Fitting a minibinder to a charged helical face of D-aminoacyl-tRNA deacylase

The site on bacterial D-aminoacyl-tRNA deacylase posed a mixed chemical problem. Its helices and loops set arginines, lysines and glutamates beside tyrosines and small residues, so a binder had to cover nonpolar surface while accommodating charges that are costly to strip of water. The starting design, a 73-residue minibinder, met this face with three β-strands.

Target sequence: MKLVIQRVKRAAVTADGTLSGSIENGLLALLGVVEGDTESQAAYLAGKTARLRIFTDEDDKLNLSVRDVGGSILVVSNFTLAGDCKKGNRPSFDRAAKQPDSEGLYLKYVEYLREQGIPVETGVFGAHMEIEMTAWGPITIVMDTEQMGH

Starting binder sequence: GRRRWRLKDAELLIIPDGDKAIVFLTVTLKDEDTGEEIDAMVVGIYEDESVEDIVARAVGKLAEKVREELRER

Here is the predicted structure of the unmutated complex.
């Protein structure tokens, strides 16, 4: 399972011209479900997201999580994170999980974040979406469960 | 180094899901000299196990994770 985290001052997602989710200070989370993923990958990334220390404390050190600062998470599905560019300039998406499994695990990731006491807003799974955000830092973290031994 | 780490916080969250339980167990350690904080985290899915066995296994894995994190520092 692939995840891109961005620390934001604000973020919003519009699906088919309608606002779907909006947050202030927090994280934008782009989630890509890969073939062979299970609830274990969703749980692992939710745990990592909730505890990721990328907010500054009183001493200007990255010691605080999104939970510690009372922030929110905007979760957006992004199957193109499974893109493979090894052969030519056209990405292959053969490794992307398909519905219903991809949507099910995406919803599990959201559920596990909420169970940890984090406010979560979402896009619309499978919709064409536009994302507006103000990056803070910038700080961008890329996680891939296969590379993390999970 | 001879860094001095103290326990700051521990959190256990168990999410029941039918015959499964999803476990999030985290211990936060604080360096007494620098104020640096680290997490030792266990995330697991347990199936067809008693509550006693789930807790014992999760805590055992956490102890291993804490030793690993402290060895690297």
């Amino acid at each position: 399972m692939k995840l891109v985290i961005q620390r934001v001052k604000r973020a919003a997602v519009t699906a088919d011209g309608t606002l779907s989710g909006s947050i202030e200070n927090g994280l934008l989370a782009l989630l890509g479900v890969v073939e062979g993923d299970t609830e274990s990958q969703a749980a692992y990334l939710a745990g990592k997201t909730a505890r990721l220390r990328i907010f500054t404390d009183e001493d200007d050190k990255l010691n605080l999580s999104v939970r510690d600062v009372g922030g929110s998470i905007l979760v957006v599905s992004n199957f193109t994170l499974a893109g493979d560019c090894k052969k030519g300039n056209r990405p292959s998406f053969d490794r992307a999980a398909k519905q219903p499994d991809s949507e099910g695990l995406y919803l599990k990731y959201v559920e596990y974040l909420r169970e940890q006491g984090i406010p979560v807003e979402t896009g619309v799974f499978g919709a064409h979406m536009e994302i507006e955000m103000t990056a803070w830092g910038p700080i961008t973290i890329v996680m891939d469960t296969e590379q993390m031994g999970h | 180094g001879r860094r001095r780490w103290r326990l700051k916080d521990a959190e256990l969250l168990i999410i029941p899901d039918g015959d499964k339980a999803i476990v999030f167990l985290t211990v936060t350690l604080k360096d007494e000299d620098t104020g640096e904080e680290i997490d030792a985290m266990v995330v697991g899915i347990y199936e067809d196990e008693s509550v006693e066995d789930i807790v014992a296994r999760a805590v055992g894995k956490l102890a291993e994770k804490v030793r690993e994190e402290l060895r690297e520092r």

All structures and binding effects here were computed rather than measured, and may be mistaken. Each mutant of the binder was compared with the reference, the best design up to that point, beginning with the starting sequence.

The first mutant combined p.Phe24Val and p.Ile45Val and scored below the reference. On the second strand, the binder's Phe24 had lain against target Ala43, Gly47, Tyr112 and Gln116, whereas valine only grazed Ala43. On the third strand, Val45 kept target Ser40 but lost Glu39. Lost nonpolar contact was a likely cause, though neither mutation was tested alone.

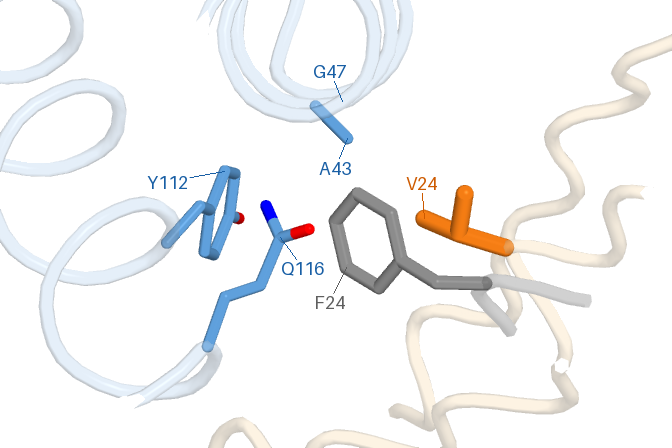
The binder's p.Phe24Val near target Ala43, Gly47, Tyr112 and Gln116, with the old side chain gray, the new one orange and target residues blue. The close-ups each come from a single predicted structure, whose polar contacts are dashed; the text goes by what most predictions agree on, which may be fewer bonds.

With p.Met41Leu, predicted binding was essentially unchanged. Both side chains rested on target Gly47 and Lys48 from the third strand, so one medium-sized hydrophobic residue apparently served as well as the other. The reference kept methionine.

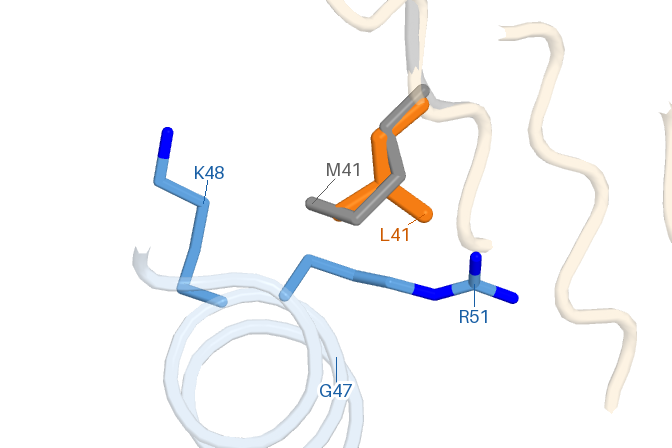
The p.Met41Leu mutation beside target Gly47, Lys48 and Arg51.

The p.Asp39Gly mutant was predicted to bind far more weakly. The binder's Asp39, on the third strand, had formed a salt bridge with Arg53 in a target loop, and the mutant could not be placed reliably. Glycine both removes the charge and loosens a strand, and either could have mattered.

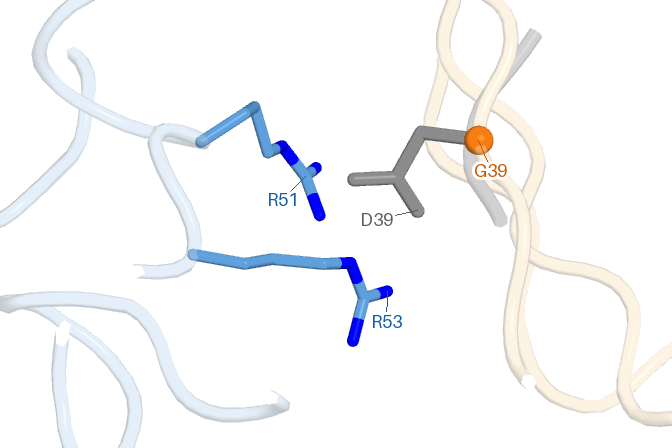
The p.Asp39Gly mutant laid onto the reference pose, with target Arg51 and Arg53.

A charge reversal on the first strand, p.Glu11Lys, scored far below the reference. Glutamate had paired with target Arg51 and Arg67, while the lysine mutant had no dependable binding position. Bringing a positive charge toward these arginines probably turned attraction into repulsion.

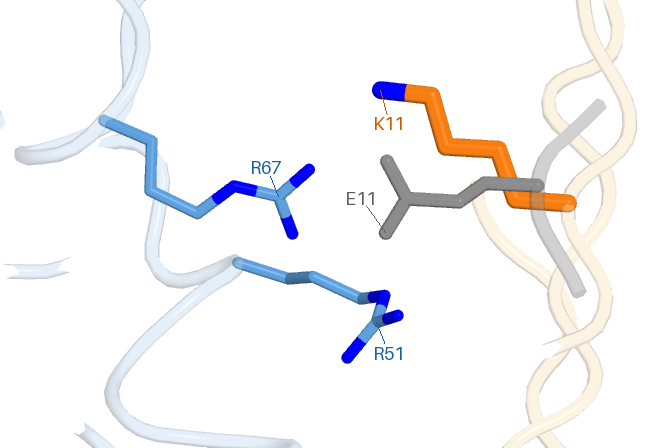
The p.Glu11Lys mutation with target Arg51 and Arg67.

Next, p.Asp17Ser scored about level with the reference and was not kept. The first-strand aspartate had formed a salt bridge with target Lys108 but also sat near the like charge of target Glu39. Serine gave up both and hydrogen-bonded to target Glu111, so gains and losses may have cancelled.

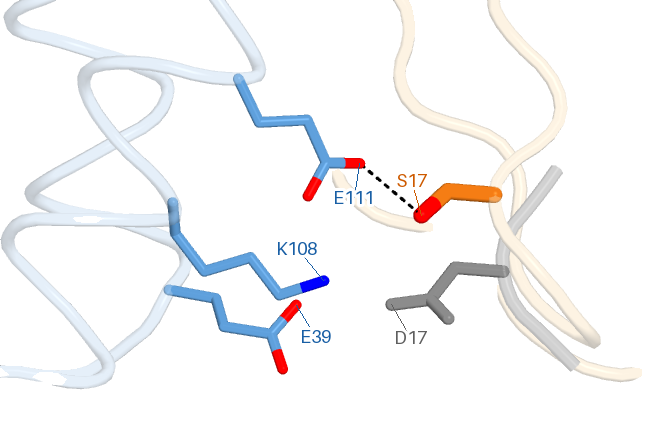
The p.Asp17Ser mutation among target Glu39, Lys108 and Glu111.

The p.Pro16Arg mutant was expected to be a stronger binder and became the reference. Neither residue made a lasting target contact, although the neighboring binder Ile15 now reached target Tyr112. Proline lacks a backbone NH and suits strands poorly, so replacing it may have steadied the first strand, but the contacts did not establish why.

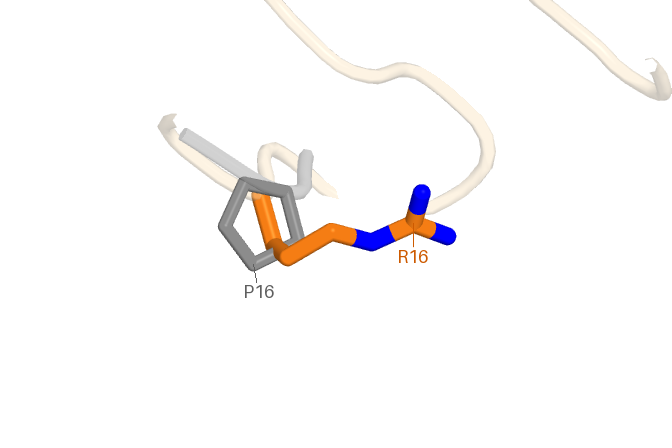
The p.Pro16Arg mutation, with no target residue near enough to draw.

Together, p.Lys20Glu and p.Val43Ser were predicted to weaken binding. On the binder's second strand, Lys20 had paired with target Glu39, and glutamate put a like charge there instead. On the third, Val43 had fitted against target Ala43 and Tyr44, which the small, polar serine hardly reached. Either loss could have contributed.

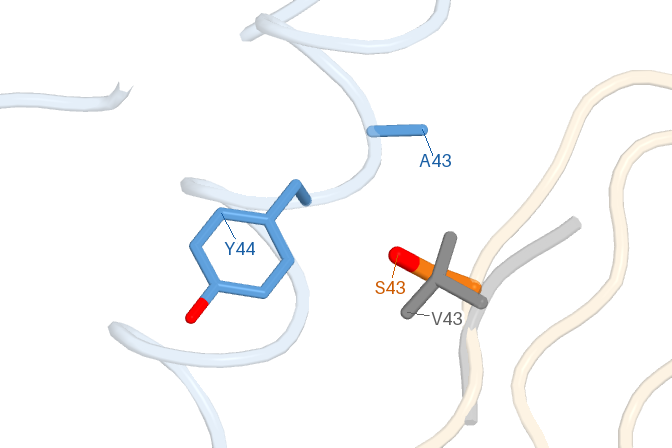
The p.Val43Ser mutation opposite target Ala43 and Tyr44.

The mutant carrying p.Ile15Arg and p.Asp39Gly scored far below the reference. The binder's Ile15 had touched target Tyr112 and Glu115, and its Asp39 had paired with target Arg53, but the mutant's placement was uncertain. Because p.Asp39Gly had done similar harm alone, this said little about arginine at position 15.

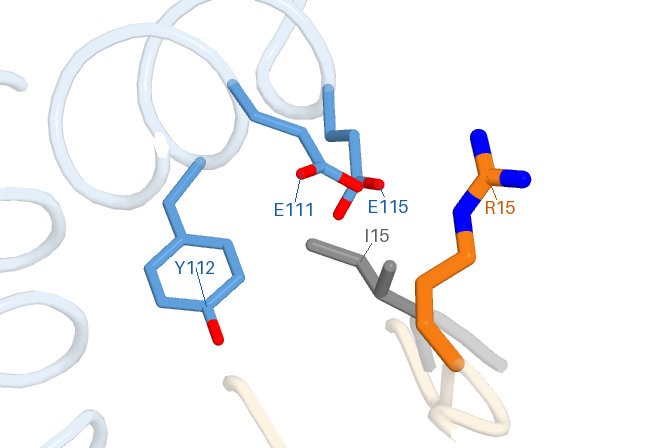
The p.Ile15Arg mutation near target Glu111, Tyr112 and Glu115.

With p.Asp39Asn, the design was expected to be a much weaker binder. Asparagine is close to aspartate in size and shape but cannot form the salt bridge to target Arg53, and again no trustworthy arrangement emerged. Taken with the glycine result, this pointed to the negative charge as the important feature.

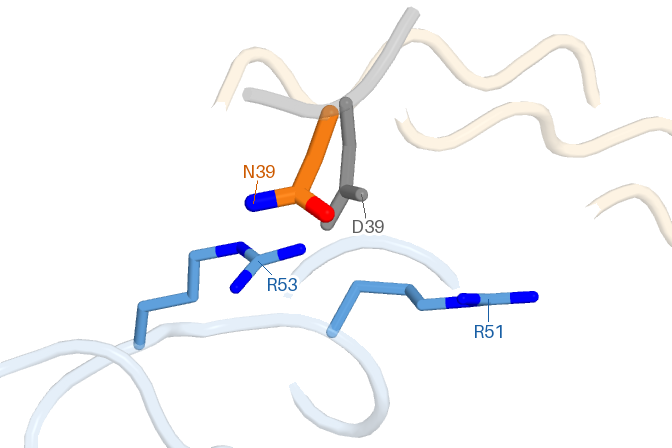
The p.Asp39Asn mutant superimposed on the reference pose, with target Arg51 and Arg53.

The p.Ile45Phe mutant was predicted to bind more weakly. The ring kept isoleucine's contacts with target Glu39 and Ser40 and added Ala43, but the binder's Lys20 lost its salt bridge to target Glu39. The extra bulk may have displaced that pair.

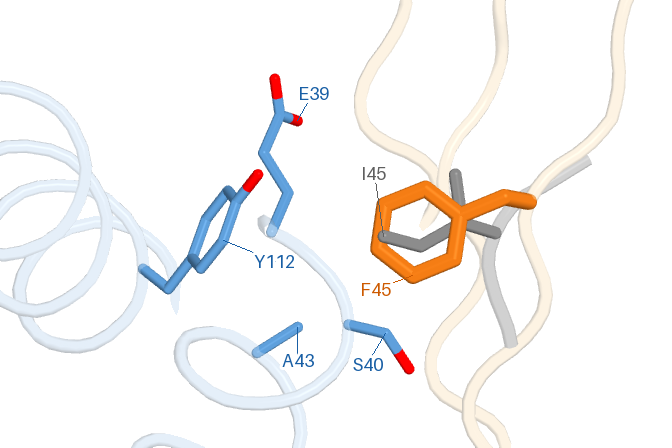
The p.Ile45Phe mutation with target Glu39, Ser40, Ala43 and Tyr112.

Combining p.Ile22Val and p.Glu37Tyr gave a mutant that scored above the reference, and both were carried forward. On the second strand, valine still touched target Tyr112, as isoleucine had. On the third, Tyr37 traded glutamate's salt bridge with target Arg53 for close contact with Arg53 and Asn63, plus a backbone hydrogen bond to Asn63. Binder Thr28, Thr34 and Gly35 also gained hydrogen bonds to target Arg53, Lys61 and Asn63, respectively. A closer fit along these loops was a plausible explanation, though this mutant did not separate the mutations' effects.

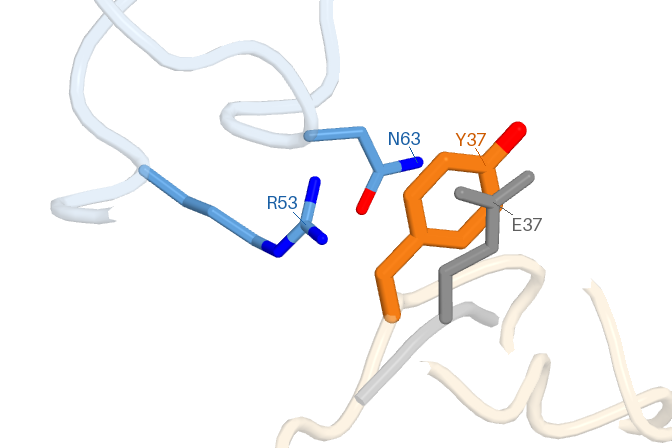
The p.Glu37Tyr mutation beside target Arg53 and Asn63.

Then p.Met41Trp was predicted to bind more tightly, making it the new reference. Methionine had covered target Gly47 and Lys48, and tryptophan extended this to Tyr44 and Arg51, while binder Thr26 gained a hydrogen bond to Arg51. A glycine leaves room on a helix surface, and the broad indole ring probably used that space to lie against the surrounding side chains.

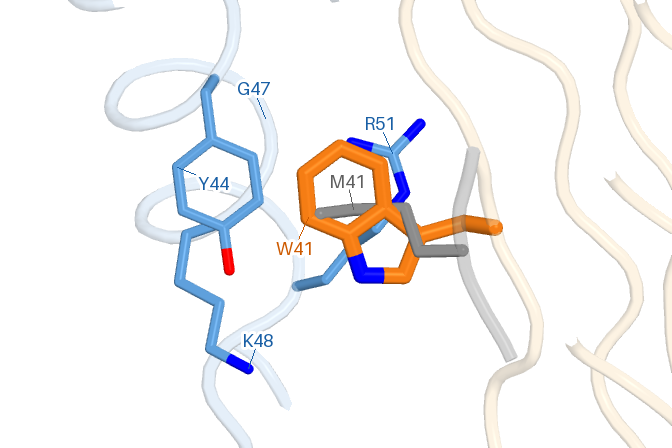
The p.Met41Trp mutation among target Tyr44, Gly47, Lys48 and Arg51.

The pair p.Leu13Lys and p.Lys20Leu scored far below the reference. On the first strand, leucine's contact with target Gln116 gave way to a hydrogen bond from lysine to the backbone of target Glu115. Leu20 lost the salt bridge to target Glu39 and found no stable partner. The new hydrogen bond apparently could not offset the combined losses.

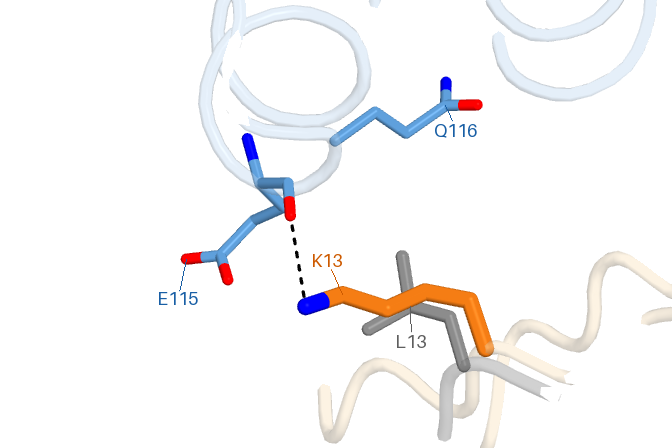
The p.Leu13Lys mutation near target Glu115 and Gln116.

Predicted binding became much weaker with p.Trp41Ile. Isoleucine retained only target Arg51, losing Tyr44, Gly47 and Lys48. Branching close to its backbone, it probably lacked the reach of methionine or leucine as well as the breadth of tryptophan.

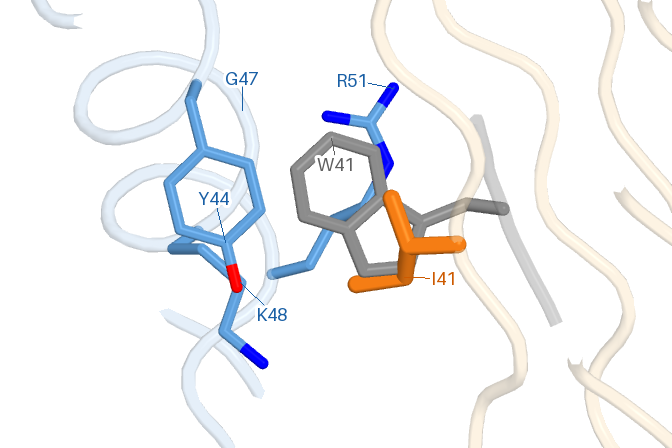
The p.Trp41Ile mutation opposite target Tyr44, Gly47, Lys48 and Arg51.

A mutant with p.Lys20Tyr and p.Ile45Tyr was expected to be a far weaker binder. Tyr20 made no persistent contact in place of the salt bridge to target Glu39, while Tyr45 touched both Glu39 and Ser40, where isoleucine in this reference touched only Glu39. The missing charge and the added bulk could each have played a part.

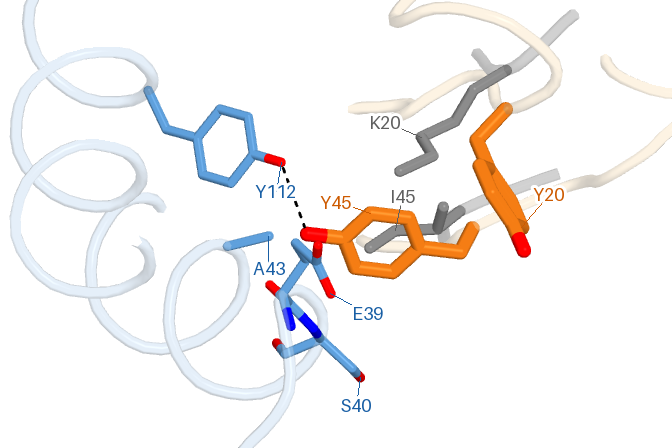
The p.Ile45Tyr and p.Lys20Tyr mutations with target Glu39, Ser40, Ala43 and Tyr112.

Tested on the current reference, p.Ile45Phe again scored lower. Phenylalanine added target Ser40 and Ala43 to isoleucine's contact with Glu39, and once more the salt bridge from binder Lys20 disappeared. The repetition supported the idea that a ring here disturbed its neighbor.

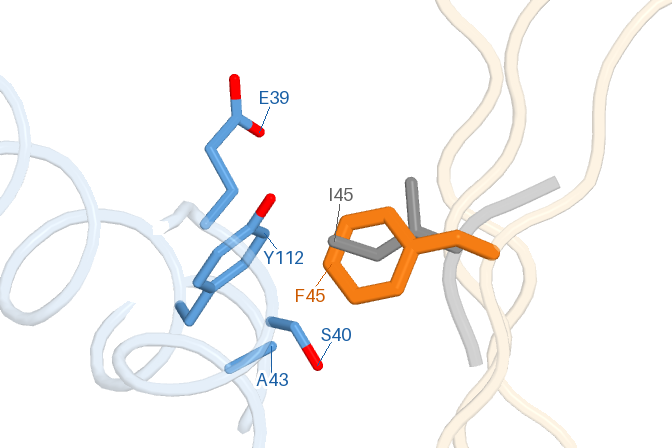
The p.Ile45Phe mutation beside target Glu39, Ser40, Ala43 and Tyr112.

The p.Val22His mutant was predicted to bind more weakly. Histidine kept valine's contact with target Tyr112 and added a hydrogen bond to Glu115. However, binder Phe24 lost target Ala43 and Gly47, and binder Val43 lost target Tyr44, suggesting that the larger, polar residue unsettled the adjacent nonpolar patch.

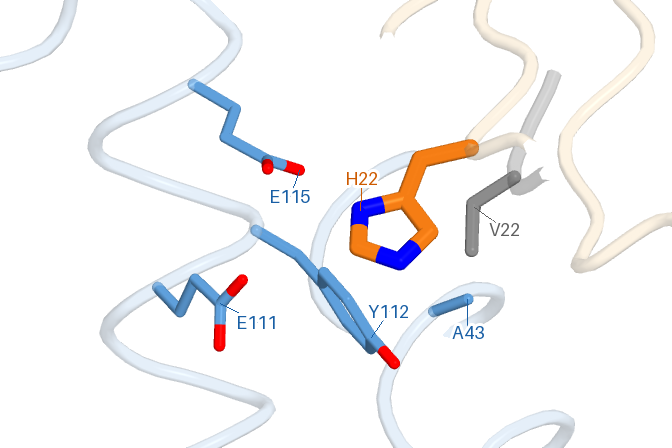
The p.Val22His mutation with target Ala43, Glu111, Tyr112 and Glu115.

Pairing p.Tyr37Glu with p.Val43Ser gave a mutant that scored below the reference. Glutamate restored the salt bridge to target Arg53 but gave up tyrosine's contact with Asn63, and binder Gly35 lost its hydrogen bond there. Serine again only brushed target Ala43 and Tyr44. The result fitted a preference for tyrosine and valine without isolating either.

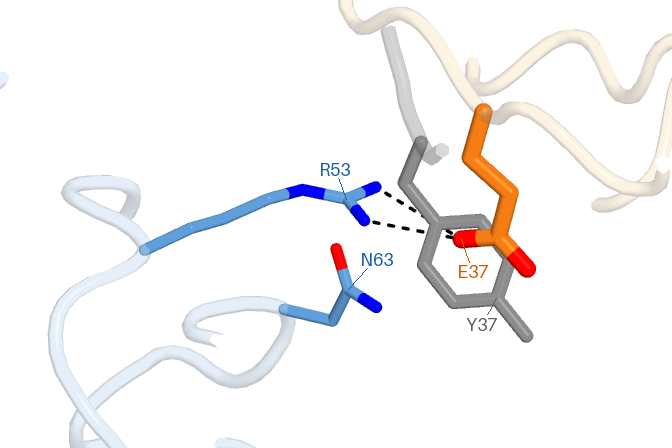
The p.Tyr37Glu mutation near target Arg53 and Asn63.

The best design overall carried p.Pro16Arg, p.Ile22Val, p.Glu37Tyr and p.Met41Trp. It scored far above the starting design, and its interface was predicted with confidence.

Final binder sequence: GRRRWRLKDAELLIIRDGDKAVVFLTVTLKDEDTGEYIDAWVVGIYEDESVEDIVARAVGKLAEKVREELRER

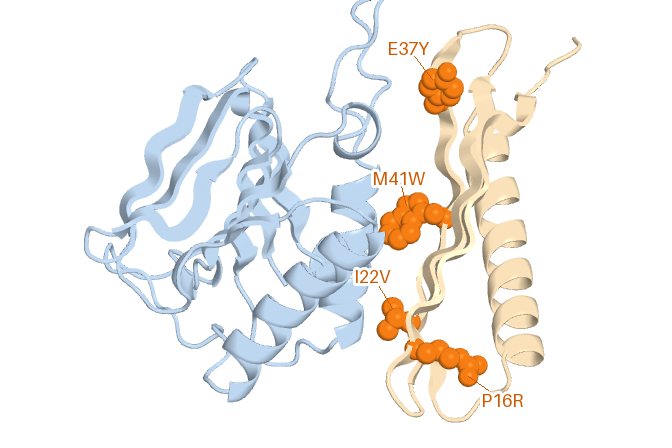
The final complex, with the target pale blue, the binder pale orange and side chains that differ from the start as orange spheres.

For this target, the predictions favored acidic residues at binder positions 11 and 39, facing the target's Arg67 and Arg53, and a broad aromatic side chain at 41, over its Gly47. Tryptophan did best there, and arginine was preferred to proline at 16, away from direct contact. Compact aliphatic residues suited binder positions 22 and 45. Evidence from paired mutations also supported Leu13 against target Gln116, Lys20 against target Glu39, Phe24 and Val43 over target Ala43, and Tyr37 along the loops bearing target Arg53 and Asn63.

The predictions argued against reversing the charge at binder position 11, neutralizing 39, or placing isoleucine at 41, histidine at 22 or a ring at 45. Added contacts did not improve predicted binding when they cost a neighboring salt bridge or the fit of the nonpolar patch.